Reading the interface of a minibinder for a Mycolicibacterium oxidoreductase domain

The starting design is a 65-residue minibinder that lays an extended loop and several strands against its target, a Gfo/Idh/MocA-like oxidoreductase N-terminal domain-containing protein from Mycolicibacterium. Every structure and every change in binding here comes from computation, not measurement.

Target: MSDLRVAVLGVGVMGADHVARISSRISGARVTVVNDFVTEKAEQIASETPGCRAVSDPLDAIADSDVDAVVLATPGSTHEKQLLACLEHAKPVMCEKPLTTDVSTSLEIVRREAELARPLIQVGFMRRFDEEYMALKTLLDSGELGAPLVMH

Starting design: GDDYYILPIPKGDELIFLIESDDFYAVARADKDTKEFEIYADDDDEDRSFLASFLANFNYDRYFS

Backbone model:
Amino acid sequence: MSDLRVAVLGVGVMGADHVARISSRISGARVTVVNDFVTEKAEQIASETPGCRAVSDPLDAIADSDVDAVVLATPGSTHEKQLLACLEHAKPVMCEKPLTTDVSTSLEIVRREAELARPLIQVGFMRRFDEEYMALKTLLDSGELGAPLVMH
Amino acid sequence: GDDYYILPIPKGDELIFLIESDDFYAVARADKDTKEFEIYADDDDEDRSFLASFLANFNYDRYFS
């Protein structure tokens, strides 16, 4: 049984915690790729994490066929491009909220995911569902998009 | 906390789950056909029991090709 190979994108406080817990606390998974806008953060985390490398472009991690899953802990304003890349490459992704910072962008992500054979994106699944994310999915499923959606 | 993020990841003949909460991280591996599963977690037996119940009731049909 080979380990699950995880890329963690964004290694601030939340992302670094993901790296540490996946790499040191459980068996069956390891972090093989990290990225951060602050290159020194990613390089430091990679140096502390056996078998892990830092990459300069998060889209390279998403496209890498040796990466099984992605954890997105980047700022929410960066999520749209990264999530679209995950969908394009059929890459399972655990996304720290918010999904994106704009309602219309979030609808596009949900719409494109709904066209796939299986779900790829997890946002707050067991946290009584992210209310905004689930409302968007329910509205899309109903076909009742006559009124604009409003982000709160 | 009391919230879990659970990401199903198809890989070969398995459906692998990456599971996270505030105090719990785990991997679970389920056979796509038999749905038998094993859980590989850190030390929290209460969270392990919850996860076992969740996986036993998980709807695998959306993840079969």

The binder's opening loop runs past the target's Pro92 to Met94 and Gln122 to Arg127. Its strands meet the target's Leu4, Asp68 and the helix carrying His18 and Arg21, while its last helix reaches Arg118 and Pro119. Each design is compared with the template, the best design so far. Below, substitutions are always in the binder, and three-letter names mean target residues unless marked as the binder's.

1. Would phenylalanine 24 to glutamine, with tyrosine 63 to glutamine, make binding worse or better? The loop phenylalanine's backbone hydrogen-bonds to Arg21, and the helical tyrosine rests against Arg118 and Pro119. Worse, by prediction, so the template stays. The variant cannot be placed reliably on the target, leaving no contacts to explain the result.

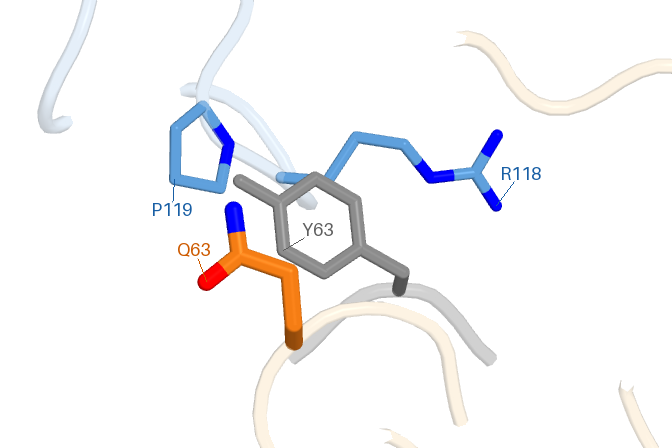
Tyrosine 63 to glutamine near Arg118 and Pro119, with the variant laid onto the template's pose, the old side chain gray, the new one orange and target residues blue. Each close-up shows one of several predicted models, with close polar atoms joined by dashes; the discussion ignores those that don't recur across predictions.

2. Suppose we make tyrosine 5 to phenylalanine and tyrosine 40 to aspartate: is this a poorer binder? The first, in the opening loop, touches Met94 and Gly124; the second, on the fourth strand, grazes Ile26 and Ser27. No, it is predicted to be about as good, and the template stays. The phenylalanine meets Gly124 and Phe125, while the aspartate hydrogen-bonds to Ser27 and Gly28. Extra hydrogen bonds may gain little when they replace bonds to water.

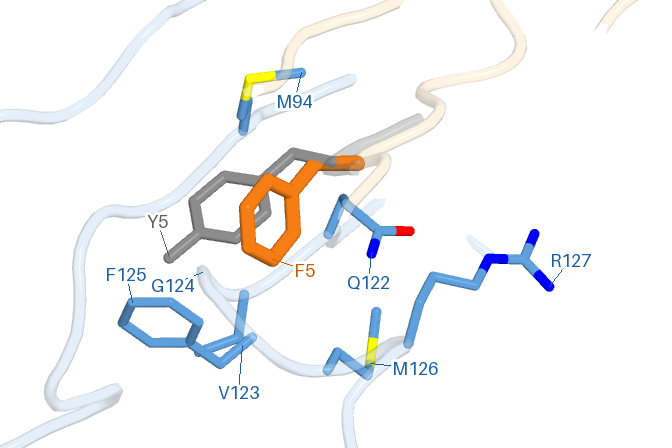
Tyrosine 5 to phenylalanine near Met94, Gly124 and Phe125.

3. Should I prioritize glutamate 20 to aspartate with aspartate 42 to alanine? The glutamate, on the second strand, touches His18 and forms a salt bridge with Arg21; the loop aspartate contacts Arg25. There is no particular reason to: predicted binding is about unchanged, and the template stays. The shorter acid keeps the bridge and touches Met94, while the alanine makes no lasting contact, suggesting that the old Arg25 contact matters little.

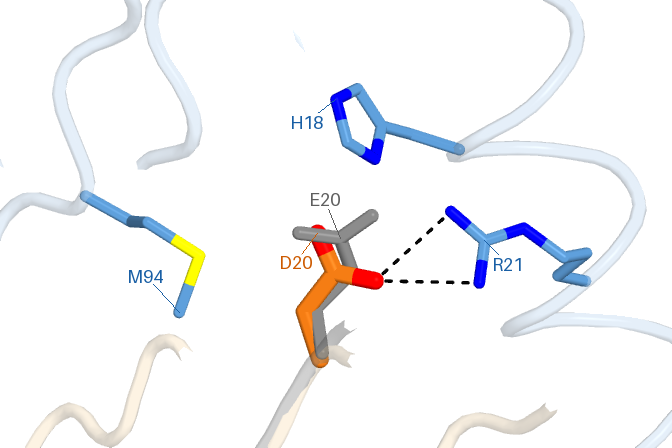
Glutamate 20 to aspartate beside His18, Arg21 and Met94.

4. Would tyrosine 5 to tryptophan, leucine 18 to isoleucine and phenylalanine 50 to tyrosine disrupt binding? The tyrosine and the second-strand leucine both touch Met94, and the phenylalanine, in the first helix, brushes Met126. Yes, predicted binding suffers, and the template stays. No dependable arrangement of the complex emerges, so the cause is unclear.

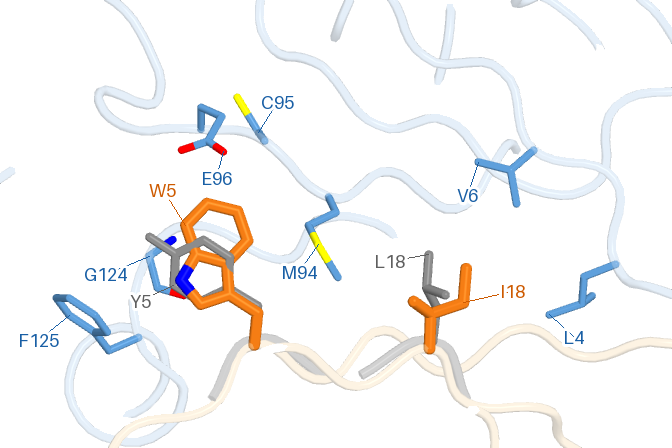
Tyrosine 5 to tryptophan and leucine 18 to isoleucine near Leu4, Met94 and Phe125.

5. Is a design with tyrosine 5 to tryptophan, proline 8 to glutamate and proline 10 to serine expected to keep, gain or lose binding? The tyrosine touches Met94 and Gly124; both prolines skim Pro92, and the second also skims Arg118. It is likely to lose binding, so the template stays. The tryptophan meets Gln122, Gly124 and Phe125, and the glutamate pairs with Arg118, but the serine makes no lasting contact and neighbouring contacts fade. The bulkier ring, or the flexibility from removing two prolines, may be responsible.

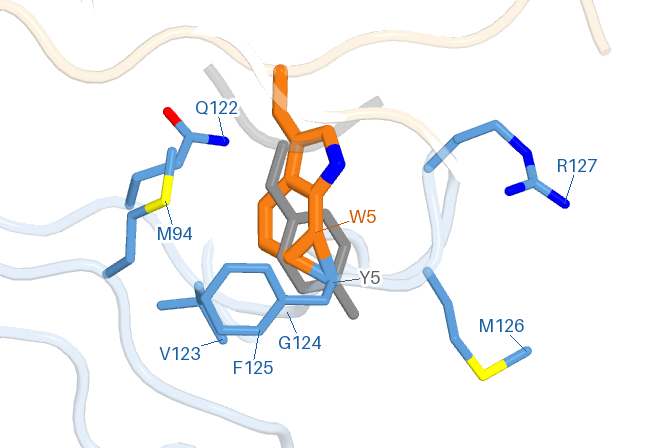
Tyrosine 5 to tryptophan near Gln122, Gly124 and Phe125.

6. Do lysine 11 to leucine, phenylalanine 54 to valine and tyrosine 63 to lysine give a better, worse or equivalent binder? The first-strand lysine forms a salt bridge with Asp68 and hydrogen-bonds to Ser2 and Asp3. The helical phenylalanine touches Met126, and the tyrosine Arg118 and Pro119. A worse binder is predicted, and the template stays. The leucine merely touches Asp68, the valine loses Met126, and the new lysine keeps only Pro119. Losing the polar network at position 11 is one plausible cost.

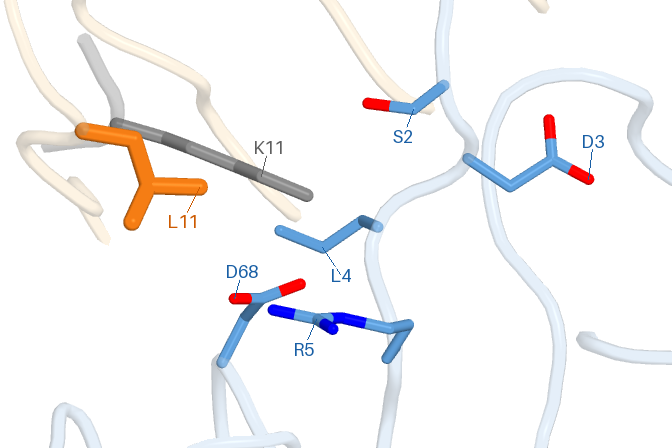
Lysine 11 to leucine near Ser2, Asp3 and Asp68.

7. Hypothetically, would aspartate 2 to glutamate with phenylalanine 54 to leucine make binding worse or better? The aspartate, at the chain's start, has no stable contact, and the phenylalanine touches Met126. Neither, according to the prediction, so the template stays. Neither new residue holds on to the target, suggesting that position 54's contact is dispensable.

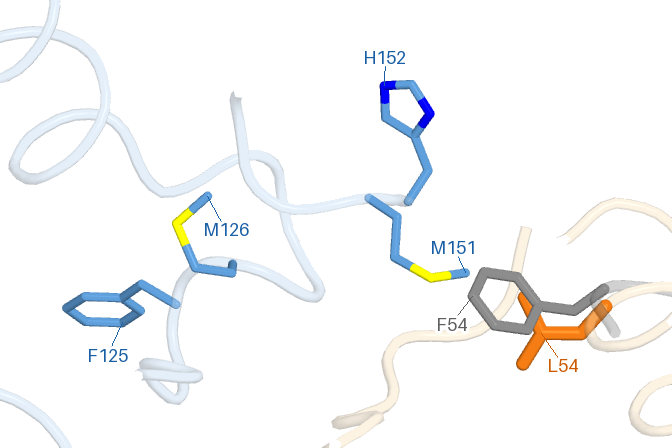
Phenylalanine 54 to leucine near Phe125 and Met126.

8. Suppose aspartate 3 to glutamate and glutamate 20 to methionine are present: does the binder become poorer? The loop aspartate touches Arg127, and the glutamate meets His18 and pairs with Arg21. No, it is predicted to be better, and it becomes the template. The new glutamate only grazes Arg127, while the methionine reaches His18, Val71 and Met94. A flexible, nonpolar side chain probably suits this largely hydrophobic patch better than an acid, though the two substitutions are not separated.

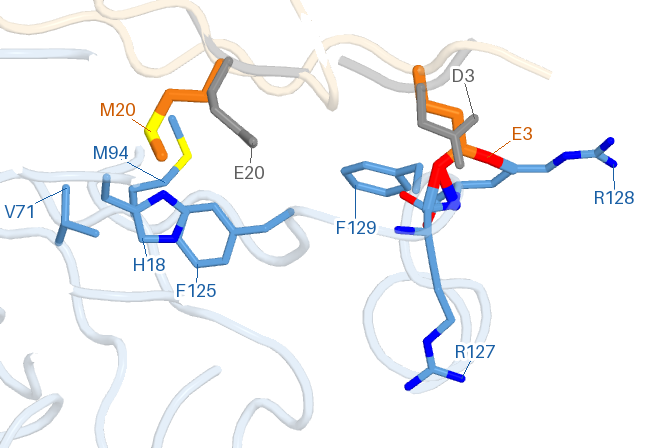
Aspartate 3 to glutamate and glutamate 20 to methionine, with His18, Val71, Met94 and Arg127.

9. Should I prioritize leucine 7 to phenylalanine with isoleucine 16 to valine? The loop leucine nestles against Pro92, Val93, Met94 and Gln122, and the second-strand isoleucine touches Leu4. No, predicted binding falls sharply, and the template stays. The phenylalanine trades Gln122 for Ala69, the valine still touches Leu4, and the binder's Met20 and Tyr63 each lose a contact. The ring may be too bulky, or the valine too small, for a close fit.

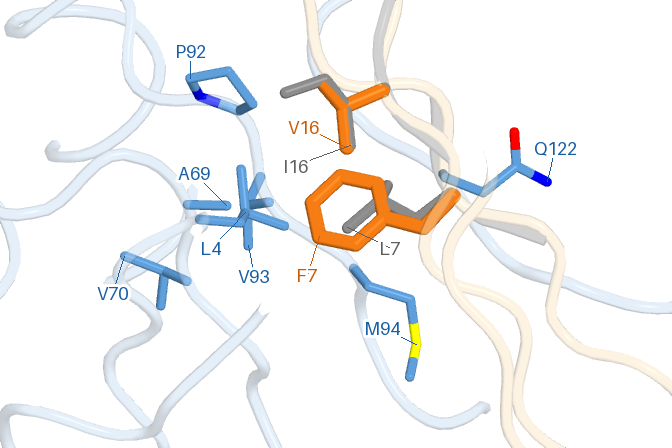
Leucine 7 to phenylalanine and isoleucine 16 to valine near Leu4, Pro92 and Met94, with the old binder laid onto the new pose.

10. Would tyrosine 5 to methionine, tyrosine 25 to aspartate and valine 27 to leucine disrupt binding? In this template the first tyrosine touches Met94, Gly124 and Phe125. On the third strand, the other hydrogen-bonds to His18 and lies against Arg21, Ile22 and Ile26, and the valine touches Ala29. No, they enhance predicted binding, and this design becomes the template. The methionine keeps the same partners, the aspartate forms salt bridges with Arg21 and Arg25, and the leucine meets Ile26 and Gly28. An acid plausibly suits the paired arginines, although the credit may be shared.

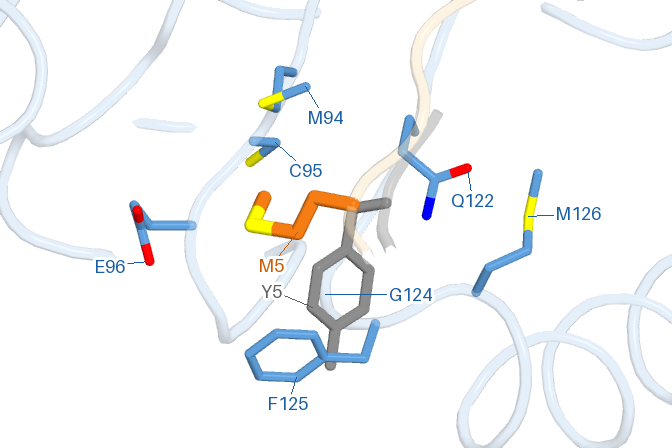
Tyrosine 5 to methionine near Met94, Gly124 and Phe125.

11. Would you expect lysine 11 to histidine, arginine 29 to isoleucine and phenylalanine 50 to arginine to keep, gain or lose binding? The lysine links Ser2, Asp3 and Asp68, the third-strand arginine touches Met1 and hydrogen-bonds to Ser2's backbone, and the phenylalanine contacts Arg127. A large loss is predicted, so the template stays. The histidine scarcely reaches Asp68, the isoleucine keeps only Met1, and the new arginine touches Phe129 but sits near Arg128. Lost polar bonds and charge repulsion could both contribute.

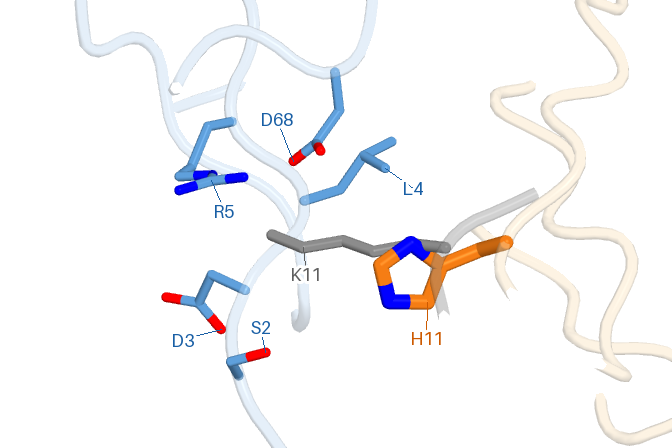
Lysine 11 to histidine near Ser2, Asp3 and Asp68.

12. How does leucine 18 to isoleucine with alanine 26 to valine rate: better, worse or equivalent? The leucine touches Met94, and the third-strand alanine brushes Ile26. Worse, in the model, and the template stays. The isoleucine meets Leu4 instead of Met94, the valine still only brushes Ile26, and the binder's Leu7 also loses Met94. Branching next to the backbone may disturb this hydrophobic cluster; design 4 also carries this isoleucine, but never alone.

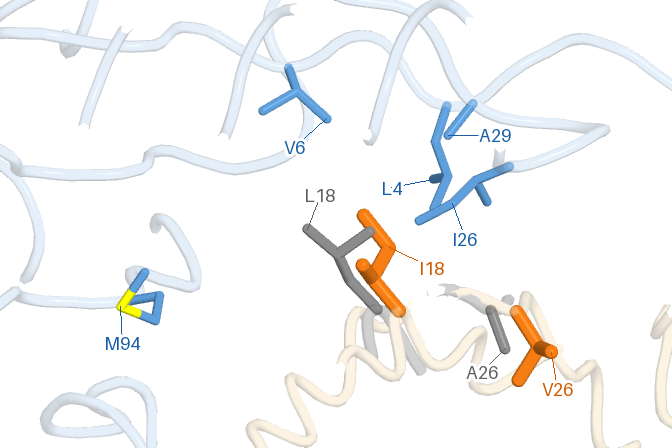
Leucine 18 to isoleucine and alanine 26 to valine near Leu4, Ile26 and Met94.

13. Would proline 10 to glutamate with aspartate 25 to arginine make binding worse or better? The first-strand proline touches Arg118, and the aspartate pairs with Arg21 and Arg25. The prediction is worse, so the template stays. The glutamate gains a salt bridge with Arg118 and the arginine one with Asp17, but the arginine also brings its positive charge close to Arg21. Replacing attraction with repulsion there may outweigh both gains.

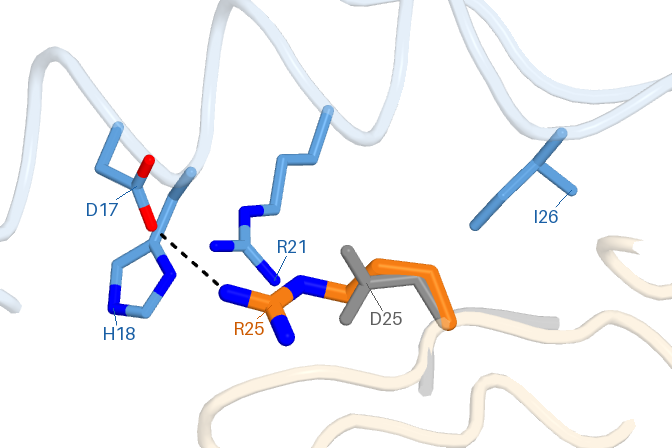
Aspartate 25 to arginine near Asp17, Arg21 and Ile26, with the old binder laid onto the new pose.

14. Suppose we make glutamate 3 to asparagine and isoleucine 6 to proline: is the binder poorer? Both lie in the opening loop, where the glutamate now touches Phe125 and Arg128 and the isoleucine touches Met126. No, a better binder is predicted, and it becomes the template. The asparagine only grazes Arg128 and Phe129, and the proline Gln122 and Phe129. However, the binder's Leu7, while losing Met94, gains Leu120 and hydrogen-bonds through its backbone to Gln122. Proline may stiffen the loop in a shape that seats its neighbour well.

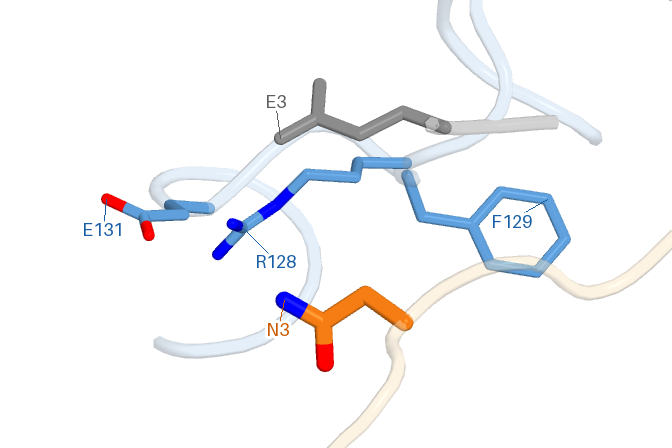
Glutamate 3 to asparagine near Arg128 and Phe129, with the old binder laid onto the new pose.

15. Should I prioritize aspartate 2 to proline with aspartate 25 to tyrosine? The first aspartate has no lasting contact; the second pairs with Arg21 and Arg25 and touches Ile26. No, predicted binding drops steeply, and the template stays. The proline stays clear of the target, and the tyrosine rests against Arg21 and Ile26. Losing both salt bridges is a likely cause, though the proline could also alter the loop.

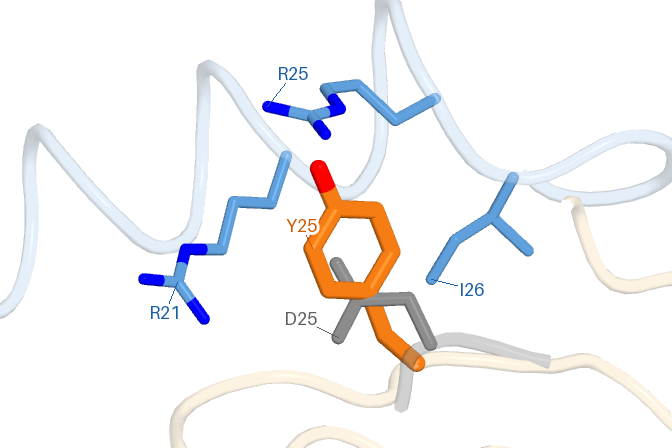
Aspartate 25 to tyrosine near Arg21, Arg25 and Ile26.

16. Would serine 21 to leucine with aspartate 22 to serine disrupt binding? In the loop between the second and third strands, the serine touches Met126 and its backbone hydrogen-bonds to Arg21, while the aspartate skims Met126. Yes, binding is predicted to weaken, and the template stays. The leucine keeps the backbone bond and the new serine grazes Arg21, but the binder shifts, and its Leu7 loses Leu120 and the hydrogen bond to Gln122. Changing this turn seems to unsettle distant contacts.

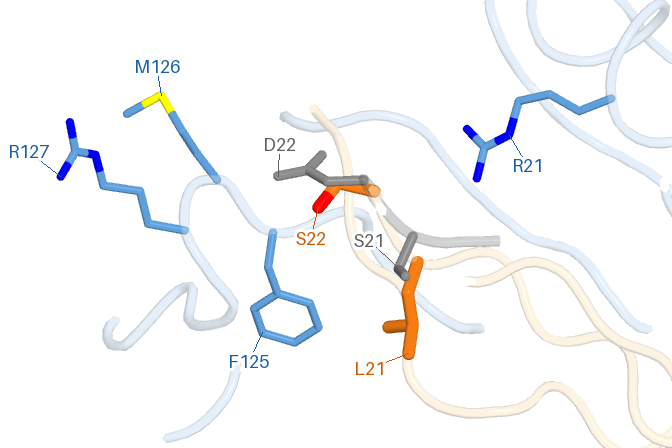
Serine 21 to leucine and aspartate 22 to serine near Arg21 and Met126.

17. Is aspartate 25 to tyrosine with asparagine 59 to aspartate expected to keep, gain or lose binding? The aspartate pairs with Arg21 and Arg25, and the loop asparagine has no stable contact. It is likely to lose binding, so the template stays. The tyrosine hydrogen-bonds to His18 and touches Arg21, Ile22 and Ile26, while position 59 remains out of contact. With design 15, this suggests that the ring's contacts do not make up for the salt bridges.

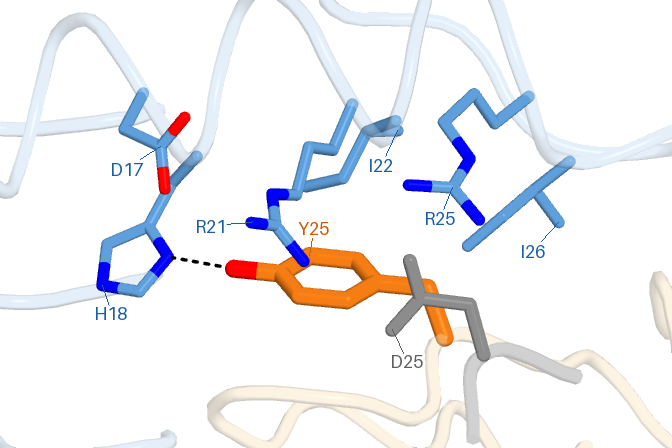
Aspartate 25 to tyrosine near His18, Arg21, Ile22, Arg25 and Ile26.

The best overall is design 14, which is predicted to bind far better than the start and has a confidently modelled interface. It carries the binder's Asn3, Met5, Pro6, Met20, Asp25 and Leu27.

Final design: GDNYMPLPIPKGDELIFLIMSDDFDALARADKDTKEFEIYADDDDEDRSFLASFLANFNYDRYFS

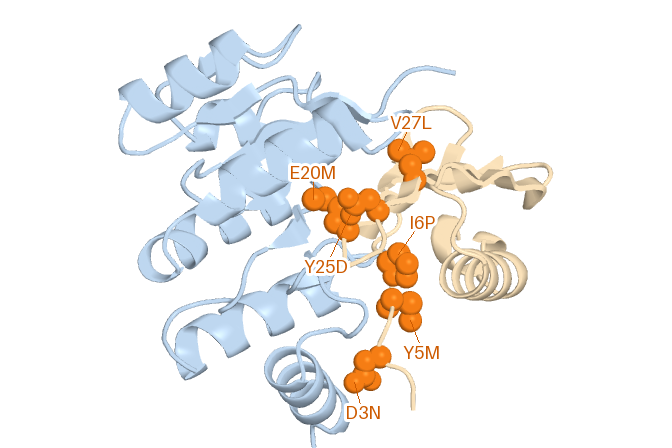
The whole final complex, with the target pale blue, the binder pale orange and side chains that differ from the start as orange spheres.

What does this target want? The substitutions come in groups, so single-position preferences are inferences. The predictions favor a nonpolar centre: the binder's Leu7 against Pro92, Leu120 and Gln122, its Ile9 and Ile16 against Leu4, and its Leu18, Met20 and Leu27 over the surface around Ile22, Ile26 and Met94. Around that centre they favor lysine at 11 for Asp68, aspartate at 25 for Arg21 and Arg25, and arginine at 29 for Ser2's backbone. The binder's Asp47 also pairs with Arg127, and its Tyr63 holds Arg118. Methionine at 5, proline at 6 and the original turn at 21 and 22 are worth keeping. The predictions argue against tryptophan at 5, phenylalanine at 7, isoleucine at 18, removing the charge at 11 or 25, and placing positive side chains beside the target's arginines.